Questions and answers on a nanobody against a Spirosoma DUF4890 domain-containing protein

The target is the DUF4890 domain-containing protein from Spirosoma, and its sequence, which may be one domain of the protein, is: MGRHRGMQPYQAADPTTRAQRMTDQMAKQLSLDEATSKKVYDLTLARAQKVDAIQKGTDDNKAKNQALKANADEFKSKLKGILTPDQFTKFESMRGRMGRGRGNSGPDGDKDSKDQK
The starting binder is a nanobody, numbered here sequentially along the chain: QVQLQESGGGLVQAGGSLRLSCTVSGRVSVSSVLGWFRQAAGKGREFVAAMQWIIEKTYHTDSVKGRFTISKDSAKNTMYLQMNSLKPEDTAVYYCAHTRDSGSPGNPASFDNWGQGTQVTVSS

Folding the sequences together gives this model.
Amino acid sequence: MGRHRGMQPYQAADPTTRAQRMTDQMAKQLSLDEATSKKVYDLTLARAQKVDAIQKGTDDNKAKNQALKANADEFKSKLKGILTPDQFTKFESMRGRMGRGRGNSGPDGDKDSKDQK
Amino acid sequence: QVQLQESGGGLVQAGGSLRLSCTVSGRVSVSSVLGWFRQAAGKGREFVAAMQWIIEKTYHTDSVKGRFTISKDSAKNTMYLQMNSLKPEDTAVYYCAHTRDSGSPGNPASFDNWGQGTQVTVSS
Repeated sequence: MGRHRGMQPYQAADPTTRAQRMTDQMAKQLSLDEATSKKVYDLTLARAQKVDAIQKGTDDNKAKNQALKANADEFKSKLKGILTPDQFTKFESMRGRMGRGRGNSGPDGDKDSKDQK
Repeated sequence: QVQLQESGGGLVQAGGSLRLSCTVSGRVSVSSVLGWFRQAAGKGREFVAAMQWIIEKTYHTDSVKGRFTISKDSAKNTMYLQMNSLKPEDTAVYYCAHTRDSGSPGNPASFDNWGQGTQVTVSS
């Protein structure tokens, strides 16, 4: 049993932890082999680090949202080159279903979902 | 789930070298950490070295840094511990172990799967 809210102040997980967690989920859901999992981890880490850099920056909210969308698009484009077509199709269907509102480790995930048309 | 088998232990003179192997079977993940621990007679298990399997980040306890090197061969699903400049104080049963908790790679309580151990004896 993990700790529930109220046991310690909320802290966003560092980008390495977020990338490990997301990569493990993808590897399980998409049945990735070791070599593919390494590539996905590197890409997911780069995305997470860039999210943190954009959020820390001094741009206004509109510029930050545009940068976050560009980062997500770049991630998806590179991921398509790493995954098989079947894996990528399954990834896309998971993102549609996983496009919930705020309430995870960062608003960028939720904004990605809400920015889809 | 993950199963581990050590080999390569034995008797060696101080100053000598040994290479331990740990064959890994079962599903590993990007969070998977493979570690080497040792247990001298009458003592608890102590951390020696660990590797995040897929990411390949490594960790060593201070007393073995520079003398021991952890590595892997992904094609053989095998982790290695190269032990150089061995001292009598390195005498112990060496275990390989696995966890998916990459936040505590030096804590034996965090490891869920253990091999049976291999004896390393370093004579004076």
The structures and outcomes below all come from computation; no experiment has checked any of them.

Q: Is it true that I55L would leave binding to the target unaffected?

A: No, binding is predicted to rise. Position 55 is in CDR2, one of the nanobody's binding loops. In the starting design, I55 rests against Q20 and Y41 of the target; L55 keeps only Y41. Nearby, the binder's S29 gains a hydrogen bond to target D24, and V30 trades contact with D24 for contact with S37. Leucine is as greasy as isoleucine but differently branched, so a better fit against Y41 is a plausible inference. I55L is carried forward into the working design.

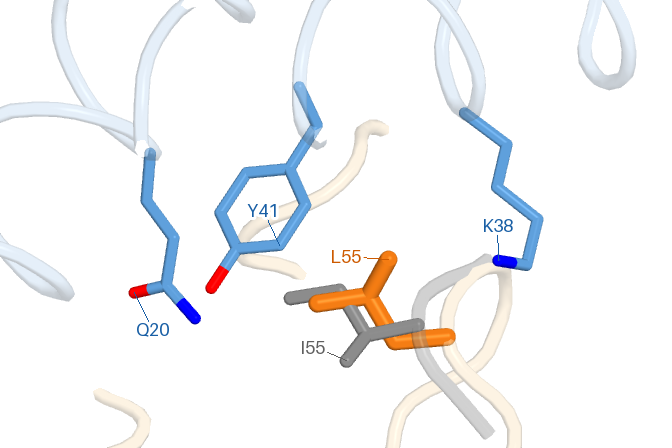
Close-up of I55L, with the old side chain in gray, the new one in orange and target residues Q20, K38 and Y41 in blue. Only one of the repeated predictions is pictured each time, with dashes for its possible hydrogen bonds; the text counts only contacts that most of the models share.

Q: If you have time, could you check for me whether S29P gives the target a stronger partner than the working design?

A: No, a much weaker one is predicted. S29 is in CDR1, where it touches target D24 and hydrogen-bonds to it. With P29, the model can no longer place this part of the interface reliably. Proline's side chain cannot form a hydrogen bond, so losing the link to D24 probably contributes. The mutation is dropped, and S29 stays.

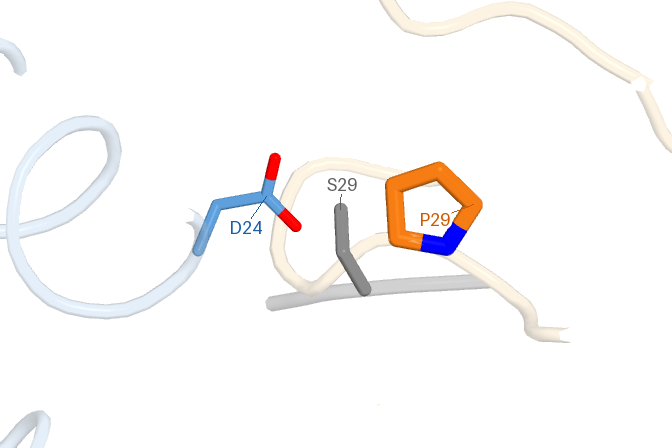
Close-up of S29P, with target residue D24 drawn.

Q: I'm tempted to drop the candidate that pairs S29Y with R100S from the panel. Would that mean missing a better binder?

A: Yes, keep it; it is predicted to bind better. In CDR1, S29 bonds to target D24, while Y29 gives up that hydrogen bond and lies against D24, A27 and K28 instead. In CDR3, neither R100 nor S100 holds a steady contact with the target. The binder's K72 and S74 lose their links to target E34, yet the prediction still improves. Tyrosine's broad aromatic surface may be what helps, but the two mutations arrive together, so the credit can't be assigned. Both join the working design.

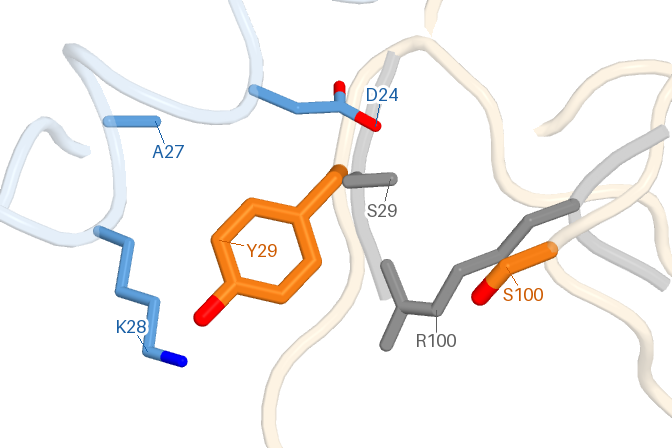
Close-up of S29Y and R100S, with target residues D24, A27 and K28 drawn.

Q: Explain how I54Y together with L55F changes binding to the target.

A: The pair is predicted to erode it badly. Both positions are in CDR2. In the working design, I54 sits against target E34 and K38, and L55 against Y41. With Y54 and F55, neither side chain has a dependable predicted position. Both replacements are larger and aromatic, so crowding is a reasonable guess, though the pair doesn't show which one does the harm. The working design keeps I54 and L55.

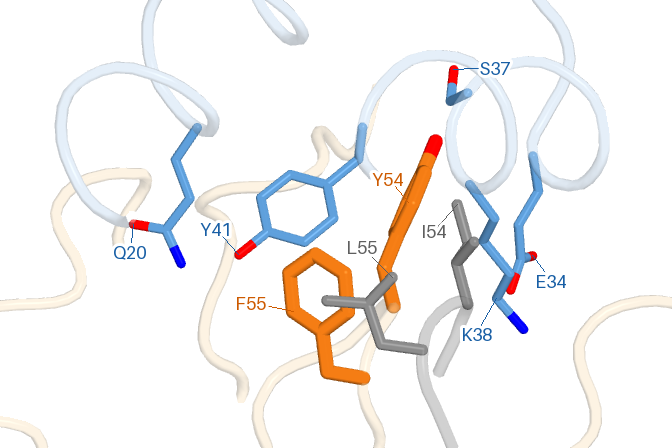
Close-up of I54Y and L55F, with target residues Q20, E34, S37, K38 and Y41 drawn.

Q: Would Y29S plus L55I be considered an affinity-maturing change?

A: No, it is predicted to erode affinity severely. This candidate puts the starting residues back at both positions. Y29 covers target D24, A27 and K28, and L55 meets Y41; with S29 and I55, the model loses confidence in where either one goes. Serine offers far less surface than tyrosine, which may explain part of the loss. The two reversals aren't separated here, so their shares remain unknown. Y29 and L55 stay.

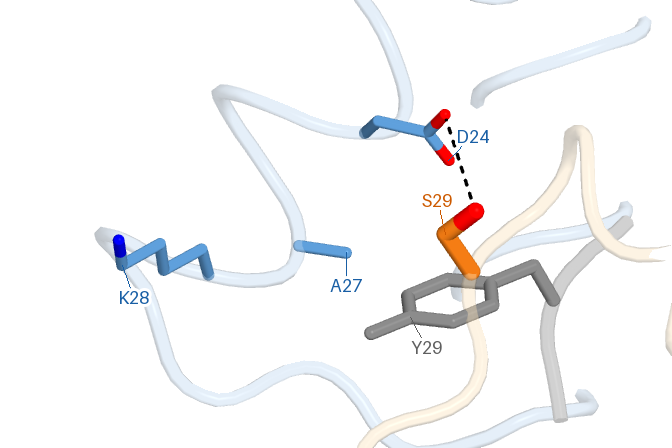
Close-up of Y29S, with target residues D24, A27 and K28 drawn.

Q: Is it true that R27K with Y29R would leave binding to the target unaffected?

A: No, binding is predicted to drop sharply. Both residues are in CDR1. The side chain of the binder's R27 hydrogen-bonds to the target's backbone at A27 and L32, and K27 holds no steady contact. Y29 touches D24, A27 and K28, while R29 keeps only D24. The binder's K72 and S74 regain their links to E34, but that doesn't rescue the candidate. The likely cause is the contact lost in CDR1, with the two mutations' shares unresolved. The working design is unchanged.

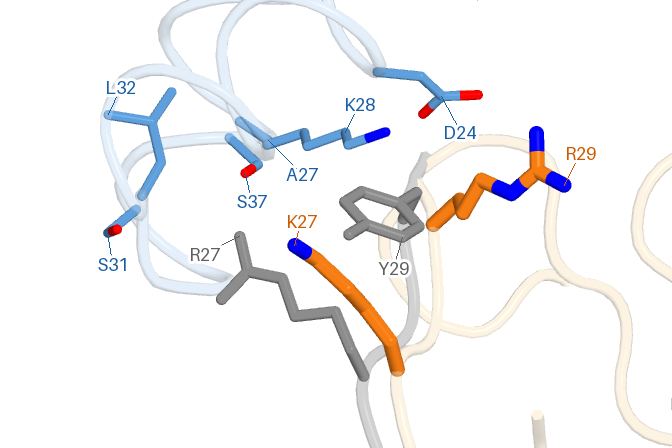
Close-up of Y29R and R27K, with the surrounding target residues drawn, among them D24, A27, K28 and L32.

Q: If you have time, could you check for me whether L55G with S102R gives the target a stronger partner than the working design?

A: No, a far weaker one is predicted. In CDR2, L55 meets target Y41, whereas G55 makes only a faint contact with K38. In CDR3, S102 hydrogen-bonds to target Q20, and R102 merely lies against it. K72 and S74 pick up E34 again, without making up the difference. Glycine has no side chain to offer Y41, so the loss of greasy contact is a likely factor, but S102R may share the blame. Neither mutation is kept.

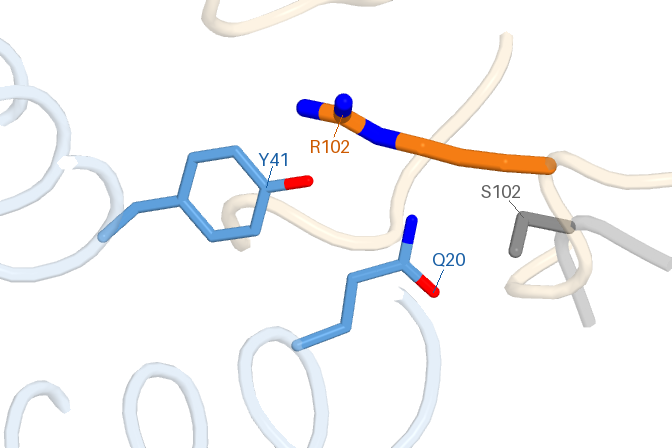
Close-up of S102R, with target residues Q20 and Y41 drawn.

Q: I'm tempted to drop Y29D from the panel. Would that mean missing a better binder?

A: No, drop it; binding is predicted to decline steeply. Y29, in CDR1, lies across target D24, A27 and K28. With D29, the model finds no placement it trusts. Aspartate is small and brings a negative charge close to the target's own D24, so lost surface and repulsion are both plausible reasons. This is a single mutation, so the predicted loss belongs to it alone. Y29 stays.

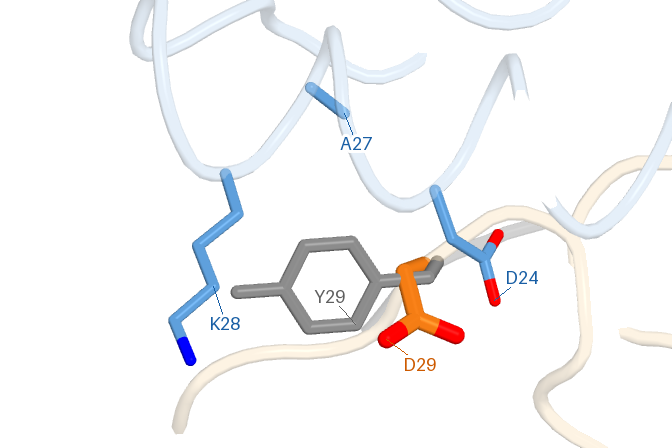
Close-up of Y29D, with the variant laid onto the earlier design's pose and target residues D24, A27 and K28 drawn.

Q: Explain how Y29H together with S31G changes binding to the target.

A: It is predicted to weaken it greatly. Both positions are in CDR1. Y29 covers D24, A27 and K28 of the target, and S31 hydrogen-bonds to D24 through both its backbone and its side chain. In the variant, neither H29 nor G31 can be positioned with confidence. Glycine has no side chain to bond with D24, and histidine is smaller than tyrosine; either could matter, and the pair doesn't tell them apart. The working design stands.

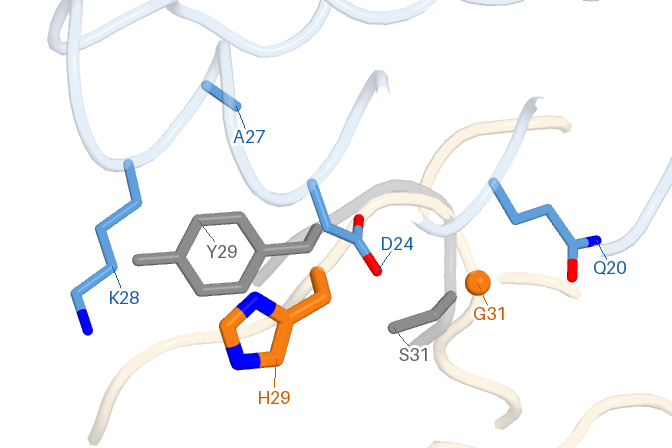
Close-up of Y29H and S31G, with target residues Q20, D24, A27 and K28 drawn.

Q: Would V28L plus G106R be considered an affinity-maturing change?

A: Yes, it is predicted to mature affinity. V28, in CDR1, only grazes target E34, and L28 has no steady contact. Position 106, in CDR3, touches nothing steadily before or after. Elsewhere, the binder's K72 regains a salt bridge with E34 and S74 a hydrogen bond to it, while R27 loses its bond to the backbone of A27. The renewed links to E34 may help, but the contacts don't show how either mutation brings them about. Both are carried forward into the working design.

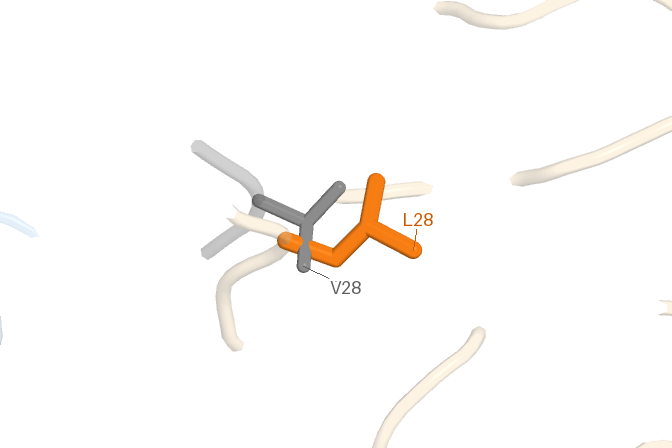
Close-up of V28L, with the old binder laid onto the new pose and no target residue close enough to be drawn.

Q: Is it true that S100Q with S110R would leave binding to the target unaffected?

A: Yes, it is predicted to be essentially unaffected. Both positions are in CDR3. S100 has no steady contact, while Q100 forms a hydrogen bond to target D24. S110 brushes target R5, and R110 loses even that, perhaps because two positive charges repel. R27 also recovers its bond to the backbone of A27. The gains look attractive on paper, yet the contacts don't explain why they bring no advantage. The working design stays as it is.

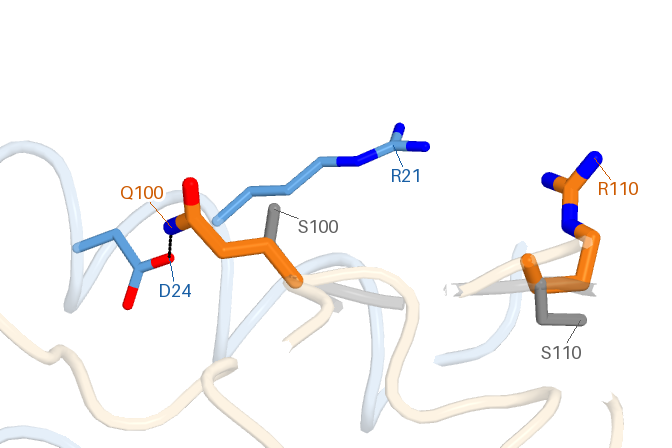
Close-up of S100Q and S110R, with target residues R21 and D24 drawn.

Q: If you have time, could you check for me whether I54T with L55E gives the target a stronger partner than the working design?

A: No, a much weaker one is predicted. In CDR2, I54 lies against target E34 and K38, and L55 against Y41. With T54 and E55, the model offers no trustworthy position for either. Both mutations swap a greasy side chain for a more polar one, and E55 adds a charge, which probably suits this contact poorly. The effect can't be divided between them. I54 and L55 remain.

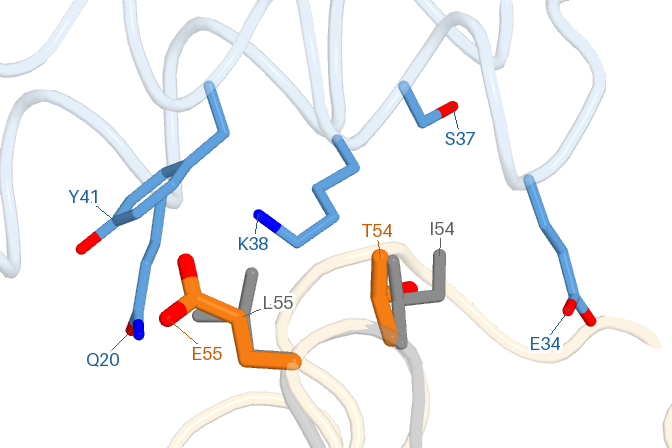
Close-up of L55E and I54T, with the variant laid onto the earlier design's pose and target residues Q20, E34, S37, K38 and Y41 drawn.

Q: I'm tempted to drop V30S from the panel. Would that mean missing a better binder?

A: No, drop it; binding is predicted to decline strongly. V30, in CDR1, nestles against target Q20, T23, S37 and Y41, and its backbone hydrogen-bonds to D24. S30 keeps that backbone bond, adds another to Q20, and gains a side-chain bond to D24, but the greasy contact is gone. The inference is that nonpolar surface matters more here than extra hydrogen bonds. With only one mutation involved, the comparison is clean. V30 stays.

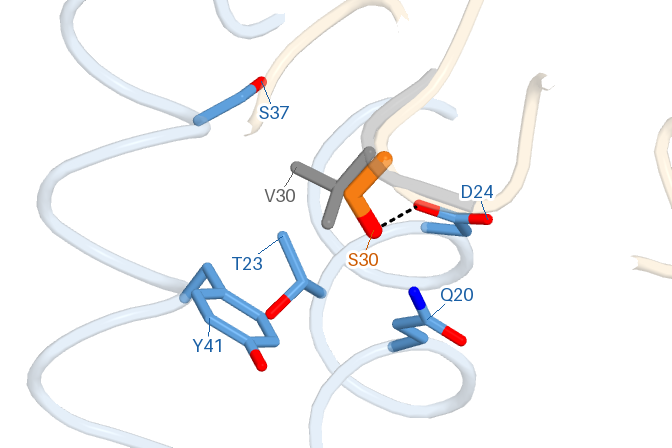
Close-up of V30S, with target residues Q20, T23, D24, S37 and Y41 drawn.

Q: Explain how W53R together with L55W changes binding to the target.

A: It is predicted to erode it heavily. Both positions are in CDR2. W53 hydrogen-bonds to target E34 and rests on it; R53 forms a salt bridge with E34 instead. L55 touches Y41, and W55 reaches both Q20 and Y41. The local contacts therefore look respectable, but the predicted binding pose shifts and S74 loses its bond to E34. Tryptophan's bulk at position 55 may be the trouble, though W53R can't be cleared. The working design is unchanged.

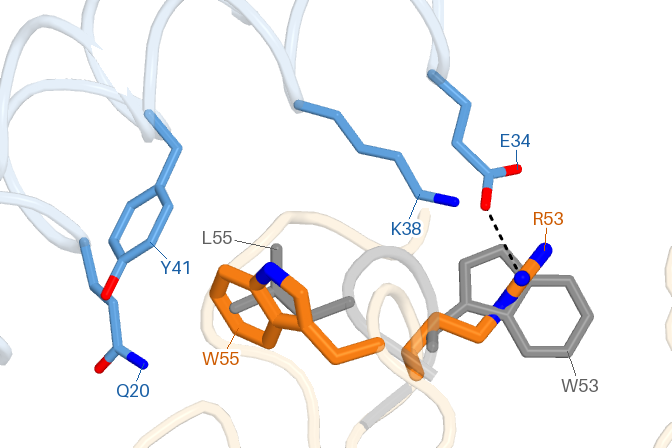
Close-up of L55W and W53R, with target residues Q20, E34, K38 and Y41 drawn.

Q: Would Y29K plus S110D be considered an affinity-maturing change?

A: No, it is predicted to erode affinity severely. In CDR1, Y29 spans target D24, A27 and K28, while K29 holds only D24. In CDR3, S110 slightly touches R5, and D110 has no steady contact. The binder also loses R27's bond to the backbone of L32 and S102's bond to Q20. Lysine's charge may suit D24, but it lacks tyrosine's aromatic surface, a likely part of the loss. Neither mutation is kept.

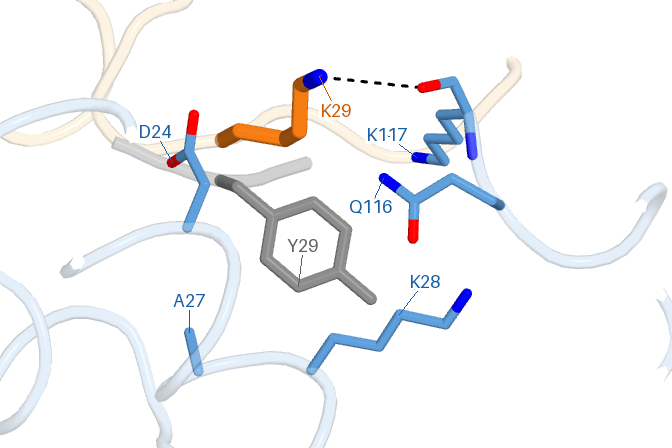
Close-up of Y29K, with target residues D24, A27, K28, Q116 and K117 drawn.

Q: Which design comes out best overall?

A: The working design that carries V28L, S29Y, I55L, R100S and G106R. It is predicted to bind far better than the starting nanobody, with a confidently modelled interface. Its sequence is: QVQLQESGGGLVQAGGSLRLSCTVSGRLYVSSVLGWFRQAAGKGREFVAAMQWILEKTYHTDSVKGRFTISKDSAKNTMYLQMNSLKPEDTAVYYCAHTSDSGSPRNPASFDNWGQGTQVTVSS

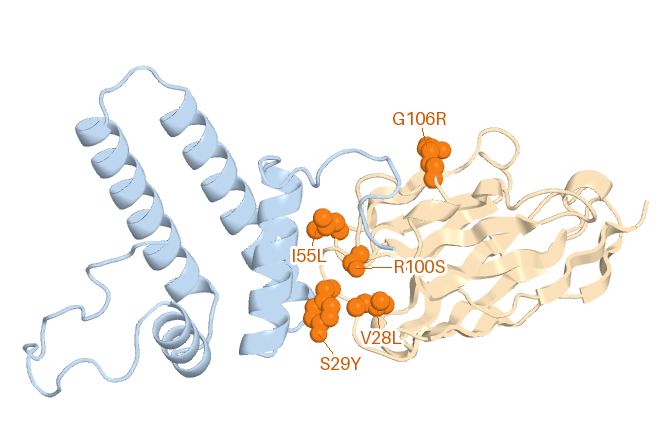
The whole final complex, with the target in pale blue, the binder in pale orange and the side chains that differ from the start as orange spheres.

Q: What does this target want from a binder?

A: The predictions favor a greasy center with polar links around it. At position 30, they favor a nonpolar side chain such as valine against Q20, T23, S37 and Y41; serine fails there even with more hydrogen bonds. At 55, leucine against Y41 is preferred. Isoleucine ranks lower in a clean comparison, while glycine, glutamate and large aromatics fare badly, though always alongside another mutation. I54 also seems best left alone, but it is only ever changed together with 55.

At position 29, tyrosine over D24, A27 and K28 is favored. Aspartate fails by itself, and serine, histidine, lysine and arginine fail in pairs. Tyrosine's own gain arrives with R100S, so its exact share is uncertain.

Around this center, S31 bonds to D24, S102 to Q20, R27 to the backbone of L32, and W53, K72 and S74 engage E34. Keeping these polar partners looks prudent, although those that are mutated never change alone. The E34 links of K72 and S74 are not enough by themselves: they return in some candidates that still rank far worse. What to avoid, then, is trading greasy or aromatic surface at 29, 30 or 55 for charge or extra hydrogen bonds, and adding bulk at 55.